# Designing a minibinder for a Croceivirga lipocalin family protein

Target sequence: MKSIFKPLTFLCLLILFSCEKSTVEEEAIVADDAIIGLWNLVQIDDEDVTDLDCYNDSYIESDGENISFYILDLNEDGSCTEILVGTEALTIEEDFYYIGDEAMDFTITGNTLTWRVNATLTLLFKR

Starting binder sequence: NNNSRQYIIAKKLKYAYGFKELRKLIINEGIDPDEAIRIVIEKFDLDEEEDLEVLDEMLEEILEEIAQ

Predicted starting complex, target first:
């Protein structure tokens, strides 16, 4: 999409190109959507968690418009309970992701997402 | 031992998401801090006796943010 489609309202009509005879890159992997994907938890504060049952399957998932946070929690019987922490609308302004008015401290480099939750807790995810 | 390490790491994960939830309840939803802590304890299966000190530290951090 060139400079000309600055107006983001361009396209109800592009649905006729959803199967993409349209080269218009609305399905373009979209400049603003580095967050898209399913991000598996890998570290908490530099501790590798990939060997921890259930917790290593905890994840963040985003389609670019919403973001969902999940914990897989280990029960006493060895099974996992999936906990939906929450699903939030995500906005992007000036290169920051926001949930509501909170600028999320996400650093995305390639297939790695680092989230500094607060002064003492940092999570690292990979897709 | 692996059980202790796993327990500690699992707690840290719950604290990370507990902080996010606590902040949302207080700042965005205006919920009373004592009620917000009870909601977080229940949601993440935390223990009031074991985990309250950490939750109180989180609450102090959130309240300082508001006071600015």
């Amino acid at each position: 999409m060139k400079s000309i489609f600055k107006p983001l309202t361009f396209l109800c009509l592009l649905i006729l190109f959803s199967c993409e005879k349209s080269t218009v890159e609305e399905e373009a992997i979209v400049a603003d959507d580095a967050i898209i994907g399913l991000w598996n938890l890998v570290q908490i504060d530099d501790e590798d968690v990939t060997d921890l049952d259930c917790y290593n399957d905890s994840y963040i998932e985003s389609d670019g418009e919403n973001i969902s946070f999940y914990i897989l929690d280990l029960n006493e019987d060895g099974s996992c309970t999936e906990i939906l922490v929450g699903t939030e609308a995500l906005t992007i302004e000036e290169d920051f992701y926001y949930i509501g008015d909170e600028a999320m401290d996400f650093t995305i480099t390639g297939n790695t997402l680092t989230w500094r939750v607060n002064a003492t807790l940092t999570l690292l995810f990979k897709r | 031992n692996n059980n202790s390490r796993q327990y500690i790491i699992a707690k840290k994960l719950k604290y990370a998401y507990g902080f996010k939830e606590l902040r949302k309840l207080i700042i965005n939803e205006g919920i009373d801090p004592d009620e917000a802590i009870r909601i977080v304890i229940e949601k993440f299966d935390l223990d009031e006796e074991e985990d309250l000190e950490v939750l109180d530290e989180m609450l102090e951090e959130i309240l300082e943010e508001i006071a600015q």

The structures and outcomes here all come from computed predictions rather than measurements.

## Trial 1

Problem: With binder mutations K20Y and F44M, is predicted binding tightened or loosened?

Solution: Loosened, by the look of it, so the starting design remains the baseline. In helix 1, Y20 keeps target W115 and reaches I99 and M104, but gives up lysine's contact with F69 and salt bridge to E88. In helix 2, M44 keeps target V85 but loses I71. Binder K12 also loses target L121. Either mutation could be responsible.

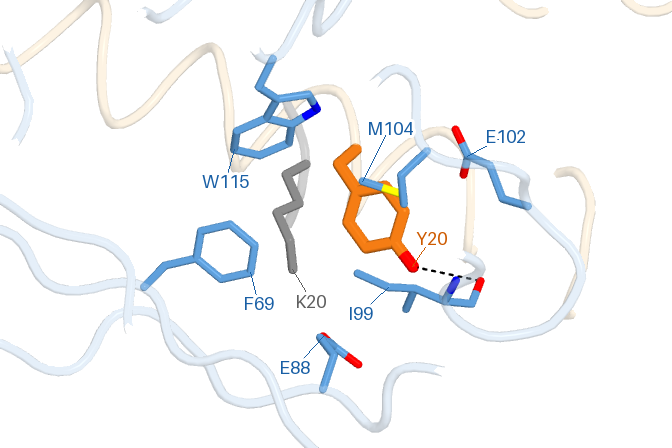
K20Y near target F69, E88, I99, M104 and W115, with the old side chain gray, the new one orange and target residues blue. Only one of the repeated predictions is pictured each time, with dashes for its possible hydrogen bonds; the description keeps to bonds found in a majority of the models.

## Trial 2

Problem: Should the combination of I9L, Y17F and M58Q be avoided?

Solution: Not necessarily; it is predicted to be neutral, and the baseline stays. In helix 1, L9 trades target V49 for I44. F17 retains target F69, I71, V85, W115 and L123, suggesting that this hydrophobic patch needs the ring more than the hydroxyl. Q58, in helix 3, grazes target N118. Elsewhere, binder F19 loses N118 and binder K20 loses its salt bridge.

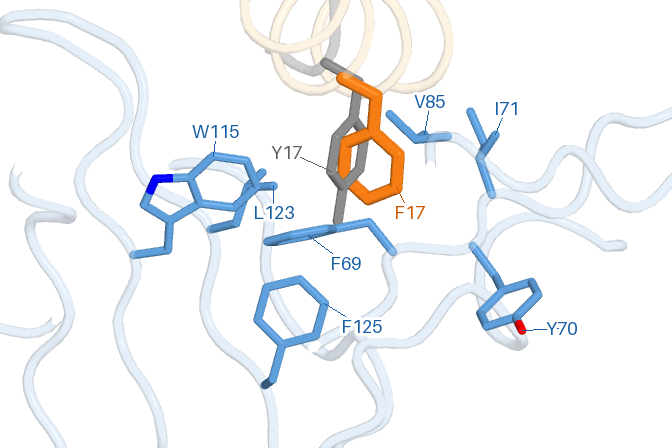
Y17F among target F69, I71, V85, W115 and L123.

## Trial 3

Problem: Which label fits Q6I: beneficial, detrimental or neutral?

Solution: Strongly detrimental in the prediction, so it is dropped. Q6, early in helix 1, rests against target L52 and Y55; isoleucine keeps Y55 but exchanges L52 for L74. A branched, nonpolar side chain may suit this spot beside an acidic loop less well than flexible, polar glutamine, though the contacts hardly explain so large an effect.

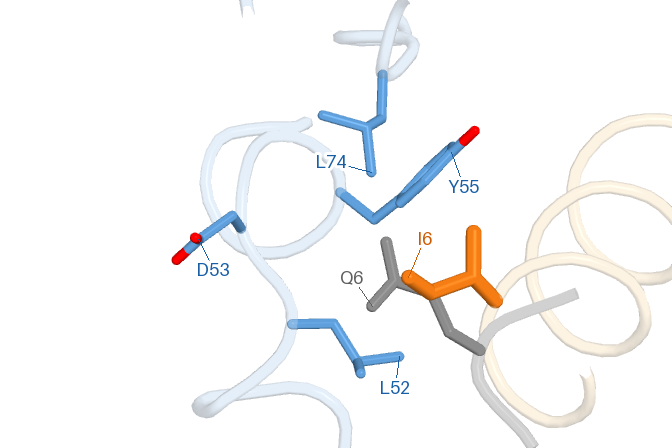
Q6I beside target L52, D53, Y55 and L74.

## Trial 4

Problem: Is predicted binding enhanced by the L13V, Y17I and F19L variant?

Solution: No, greatly diminished, and the baseline stands. The variant cannot be placed reliably on the target. In the baseline, L13 meets target L41, I44, I71 and L123, Y17 covers the neighbouring hydrophobic patch, and F19 lies against target V117 and N118. Smaller side chains probably underfill this surface, and beta-branched valine and isoleucine may also weaken helix 1.

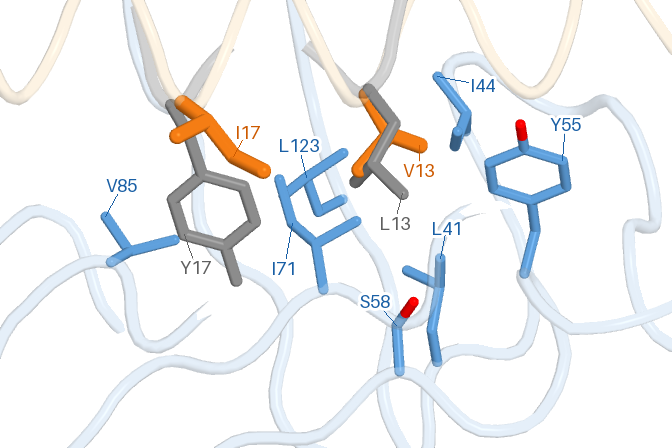
Y17I and L13V, laid onto the baseline pose, near target L41, I44, I71, V85 and L123.

## Trial 5

Problem: Do Q6A, Y15E and F19L together tighten or loosen modelled binding?

Solution: They loosen it considerably and are discarded. A6 loses target Y55 and only brushes L52, while L19 makes scant contact with target V117 and N118. E15 settles against target L121, which tyrosine only skimmed, but binder K12 loses that residue. Added packing between binder K24 and target E88 does not rescue the variant. Thinner contacts at positions 6 and 19 are a plausible cause.

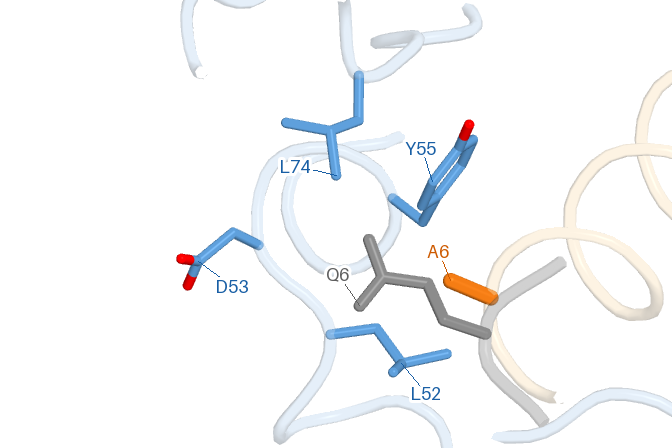
Q6A beside target L52, D53, Y55 and L74.

## Trial 6

Problem: Should the set R5V, K12Q and K14R be avoided?

Solution: Yes, predicted binding drops sharply, and the baseline is kept. These helix 1 positions originally form salt bridges: R5 with target E47 and D51, K12 with target D45, and K14 with target D73. The variant docks differently, with V5 on target F69 and E88 and R14 hydrogen bonded to target T120. Removing two positive charges probably costs the helix its alignment with the acidic loop.

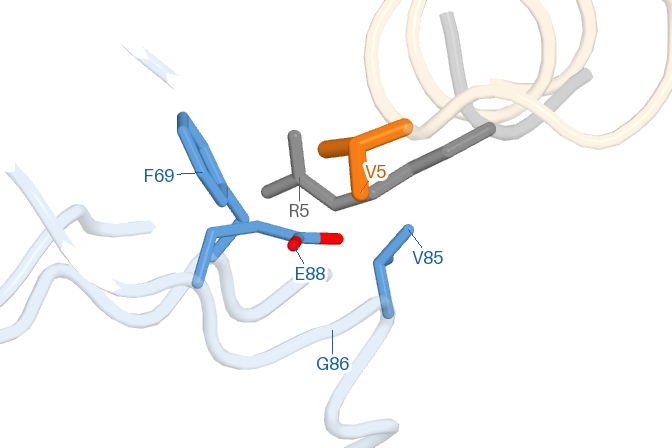
R5V near target F69, V85 and E88, with the old binder laid onto the new pose.

## Trial 7

Problem: Is K24L with E61A best labelled beneficial, detrimental or neutral?

Solution: Neutral, as computed, so neither is adopted. L24, in helix 1, replaces a salt bridge to target E88 with simple packing, and A61, in helix 3, sheds faint contacts with target N118 and A119. Binder N28 gains a hydrogen bond to the target I99 backbone. Binder E21 reaches target V85 but nears the like-charged E88, and binder Y17 loses target L123. The gains and losses may cancel.

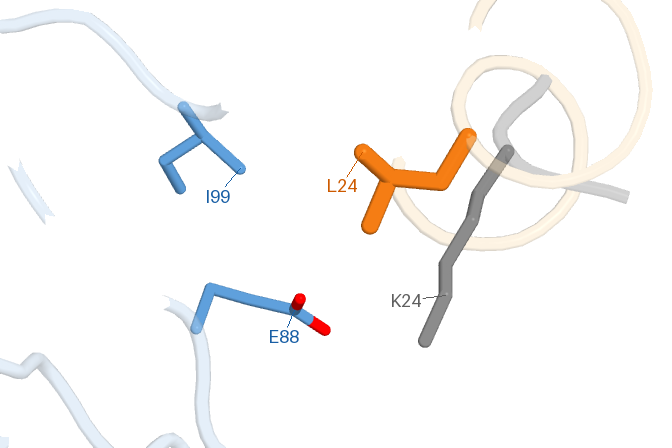
K24L beside target E88 and I99.

## Trial 8

Problem: Does the R5M and K43W variant enhance predicted binding?

Solution: No, it is much diminished, and both mutations are rejected. The binder sits differently, with M5 on target G86 and E88 instead of the acidic loop. In helix 2, K43 touches target V85 and hydrogen bonds to its backbone, whereas W43 finds no lasting partner. Both variants lacking R5 so far change pose, which suggests an anchoring role without isolating it.

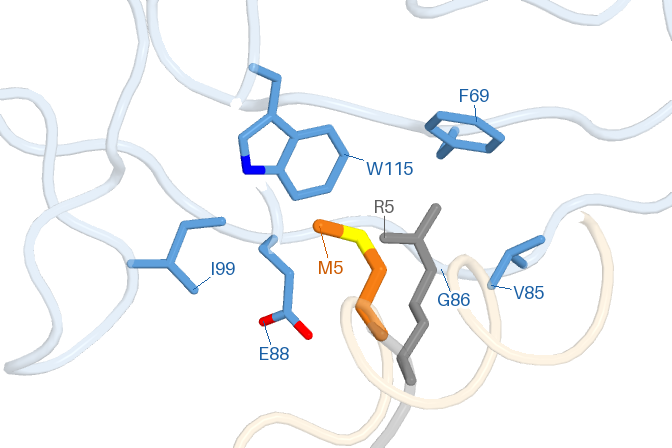
R5M near target F69, G86 and E88, with the old binder laid onto the new pose.

## Trial 9

Problem: With Q6I, A16E and R23A, is binding expected to tighten or loosen?

Solution: To loosen greatly, leaving the baseline in place. No dependable bound arrangement emerges. A16 normally nestles against target V117 and L123, where glutamate would probably bring unwelcome bulk and charge. R23A removes the side chain that pairs with target E102. Since Q6I is very damaging alone, the cost of the other two is uncertain.

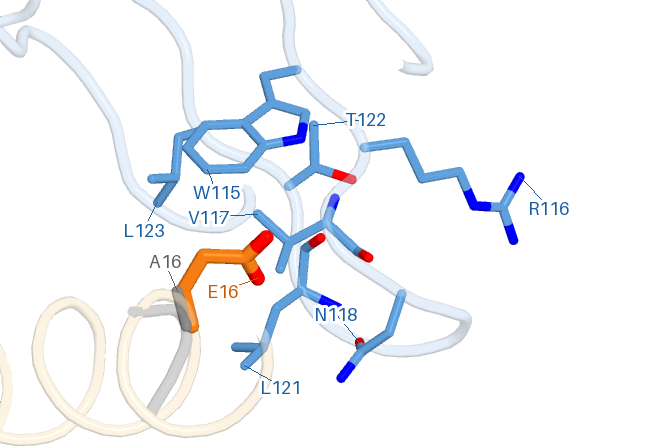
A16E, laid onto the baseline pose, near target W115, V117, L121 and L123.

## Trial 10

Problem: Should K24N be avoided?

Solution: Yes, modelled binding drops, so K24 stays. Short, neutral asparagine only grazes target E88 and I99, and the salt bridge to E88 disappears. Trial 7 loses that bridge without a net penalty, perhaps because leucine's packing and the other new contacts compensate there.

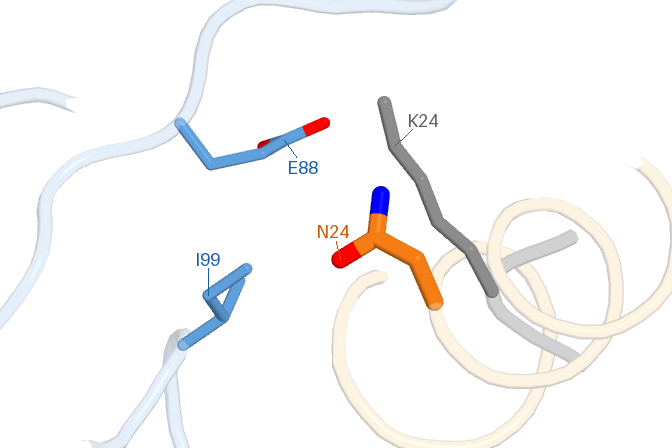
K24N beside target E88 and I99.

## Trial 11

Problem: Which describes I9E: beneficial, detrimental or neutral?

Solution: Detrimental, by a wide predicted margin, and it is not kept. The binder no longer has a well-defined placement. I9 lies against target E47, V49 and L52, so glutamate likely both spoils hydrophobic packing and repels the acidic loop. The leucine tolerated in trial 2 would do neither.

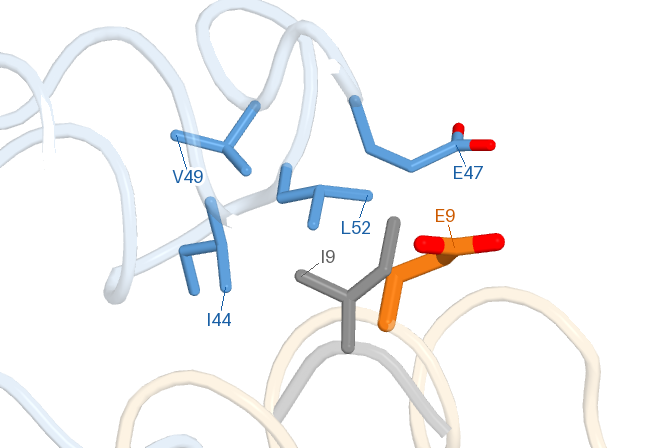
I9E, laid onto the baseline pose, near target I44, E47, V49 and L52.

## Trial 12

Problem: Is predicted binding enhanced by F19Y with E48P?

Solution: Yes, enhanced, and this variant becomes the baseline. Y19 covers target V117 and N118 just as phenylalanine does, and binder position 48 has no persistent target contact before or after. Binder Q6 gains a hydrogen bond to the target D53 backbone. Proline might steady the start of helix 3, but the contacts do not reveal which mutation helps.

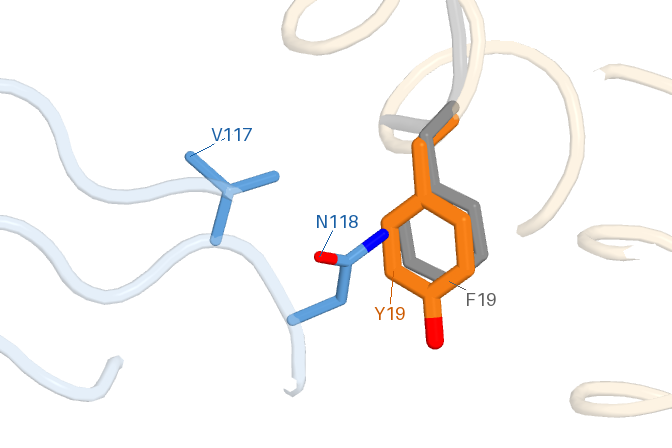
F19Y beside target V117 and N118.

## Trial 13

Problem: With R5Y and Q6M, is computed binding tightened or loosened?

Solution: Much loosened, it appears, so the baseline holds. Y5 hydrogen bonds to target E47, but arginine's salt bridges and its bond to the target D48 backbone are gone. M6 keeps target L52 while losing Y55 and the bond to D53. Binder I9, L13 and Y17 also lose some packing, suggesting that these polar anchors help seat the whole helix.

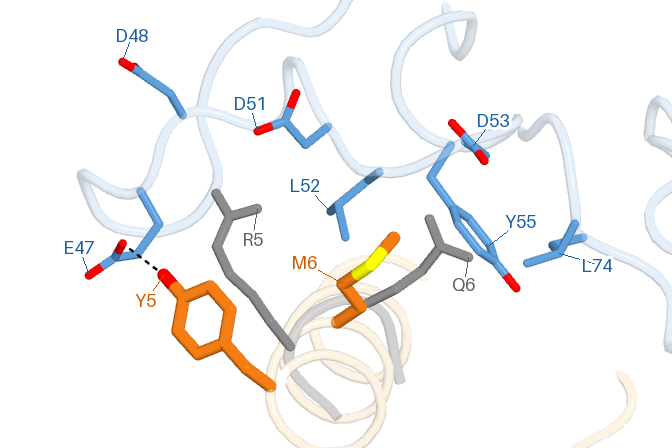
Q6M and R5Y near target E47, D48, D51, L52 and D53.

## Trial 14

Problem: Should R5K, Y17W and K20E be avoided as a group?

Solution: Yes, expected binding falls steeply, and none is retained. The pose shifts, and K5 touches target L52 without arginine's salt bridges, so positive charge alone may be insufficient. Bulkier W17 exchanges target I71 and L123 for E88 and I99. E20 loses the bridge to target E88 and sits near the like-charged E102. Any of these could contribute.

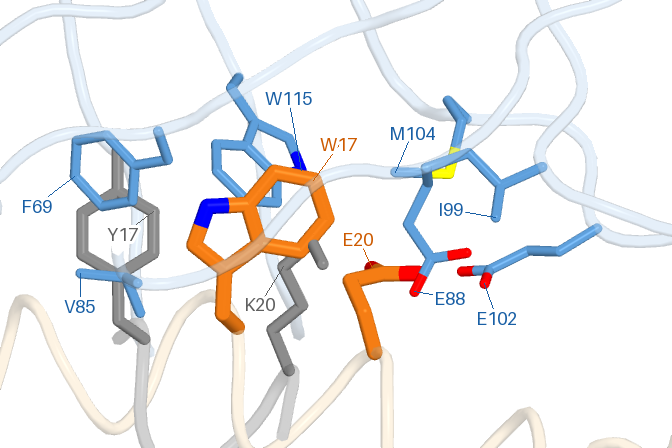
Y17W and K20E near target F69, E88, I99, E102 and W115.

## Trial 15

Problem: Is K20F beneficial, detrimental or neutral?

Solution: Beneficial in the prediction, and it joins the baseline. F20 gives up the salt bridge to target E88 but keeps F69 and W115 and adds I99 and M104. Binder A16 also gains target L121. Filling this hydrophobic patch apparently outweighs the lost charge pair. Tyrosine in trial 1 misses target F69; its hydroxyl or the accompanying F44M may explain that different outcome.

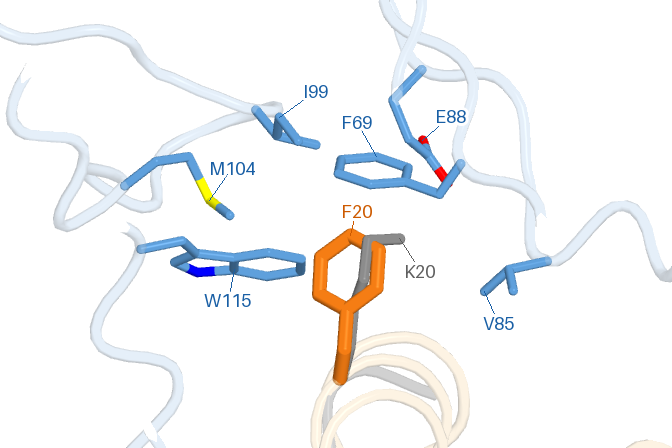
K20F among target F69, E88, I99, M104 and W115.

## Trial 16

Problem: Does the I9L, Y17F and Y19F variant enhance modelled binding?

Solution: No, it is essentially unaltered, and the baseline is unchanged. All three positions keep their partners, which for I9 are by now target I44, E47 and L52. Binder L13 adds packing with target Y55, and binder R23 with target E102, to no evident benefit. Neither tyrosine hydroxyl seems essential.

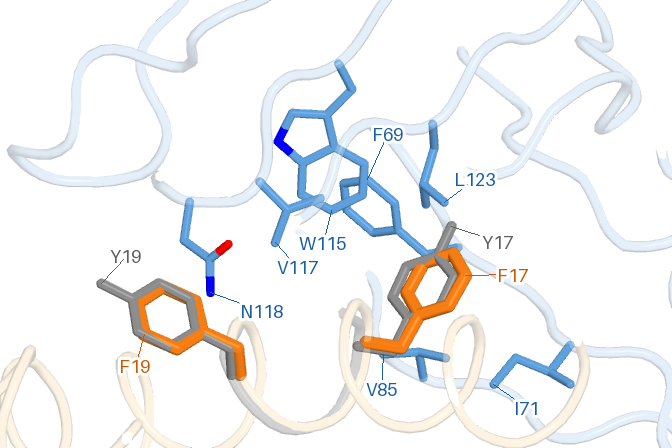
Y17F and Y19F near target F69, I71, W115, V117 and N118.

## Trial 17

Problem: With I9L, V54T and M58Q, is predicted binding tightened or loosened?

Solution: Tightened, by the look of it, and all three are carried forward. L9 keeps target I44, E47 and L52, while binder L13 gains target Y55. In helix 3, position 54 stays off the interface, and Q58 lightly touches target N118 as well as L121. I9L and M58Q also occur in neutral variants, leaving V54T or the combination as possible causes; the contacts do not settle it.

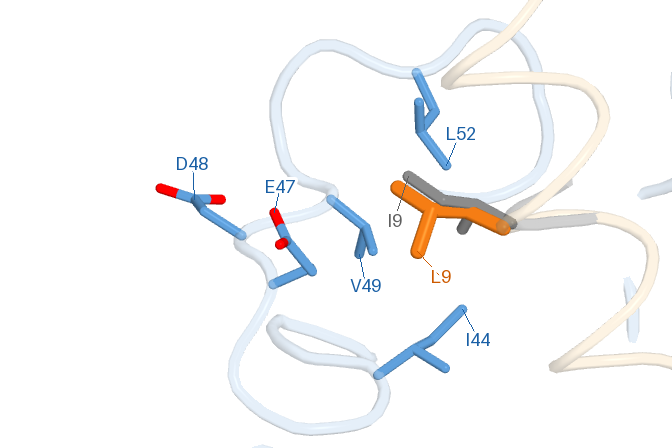
I9L beside target I44, E47, V49 and L52.

## What this target wants from a binder

The best design comes from trial 17. It carries I9L, F19Y, K20F, E48P, V54T and M58Q and is predicted to bind far better than the start, with a confidently modelled interface.

Final binder sequence: NNNSRQYILAKKLKYAYGYFELRKLIINEGIDPDEAIRIVIEKFDLDPEEDLETLDEQLEEILEEIAQ

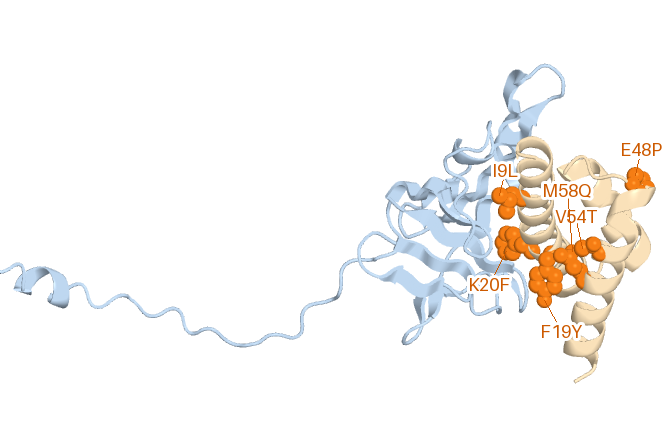
The final complex, with the target pale blue, the binder pale orange and side chains that differ from the start as orange spheres.

The predictions favor a hydrophobic face on binder helix 1: leucine or isoleucine at 9, leucine at 13, a small alanine at 16, tyrosine or phenylalanine at 17 and 19, and phenylalanine at 20. That last choice is the only gain traced to a single mutation. K43 and F44 support this face from helix 2, around target V85.

Around that core, they favor polar partners for the target's acidic rim. Binder R5 pairs with target E47 and D51, and binder Q6 bonds to the target D53 backbone. Binder K12, K14, R23 and K24 pair with target D45, D73, E102 and E88, respectively.

They disfavor isoleucine at binder position 6, glutamate at 9 and asparagine at 24. On the less certain evidence of combined mutations, they also argue against replacing R5, shrinking the core side chains, or putting acidic residues at 16 or 20.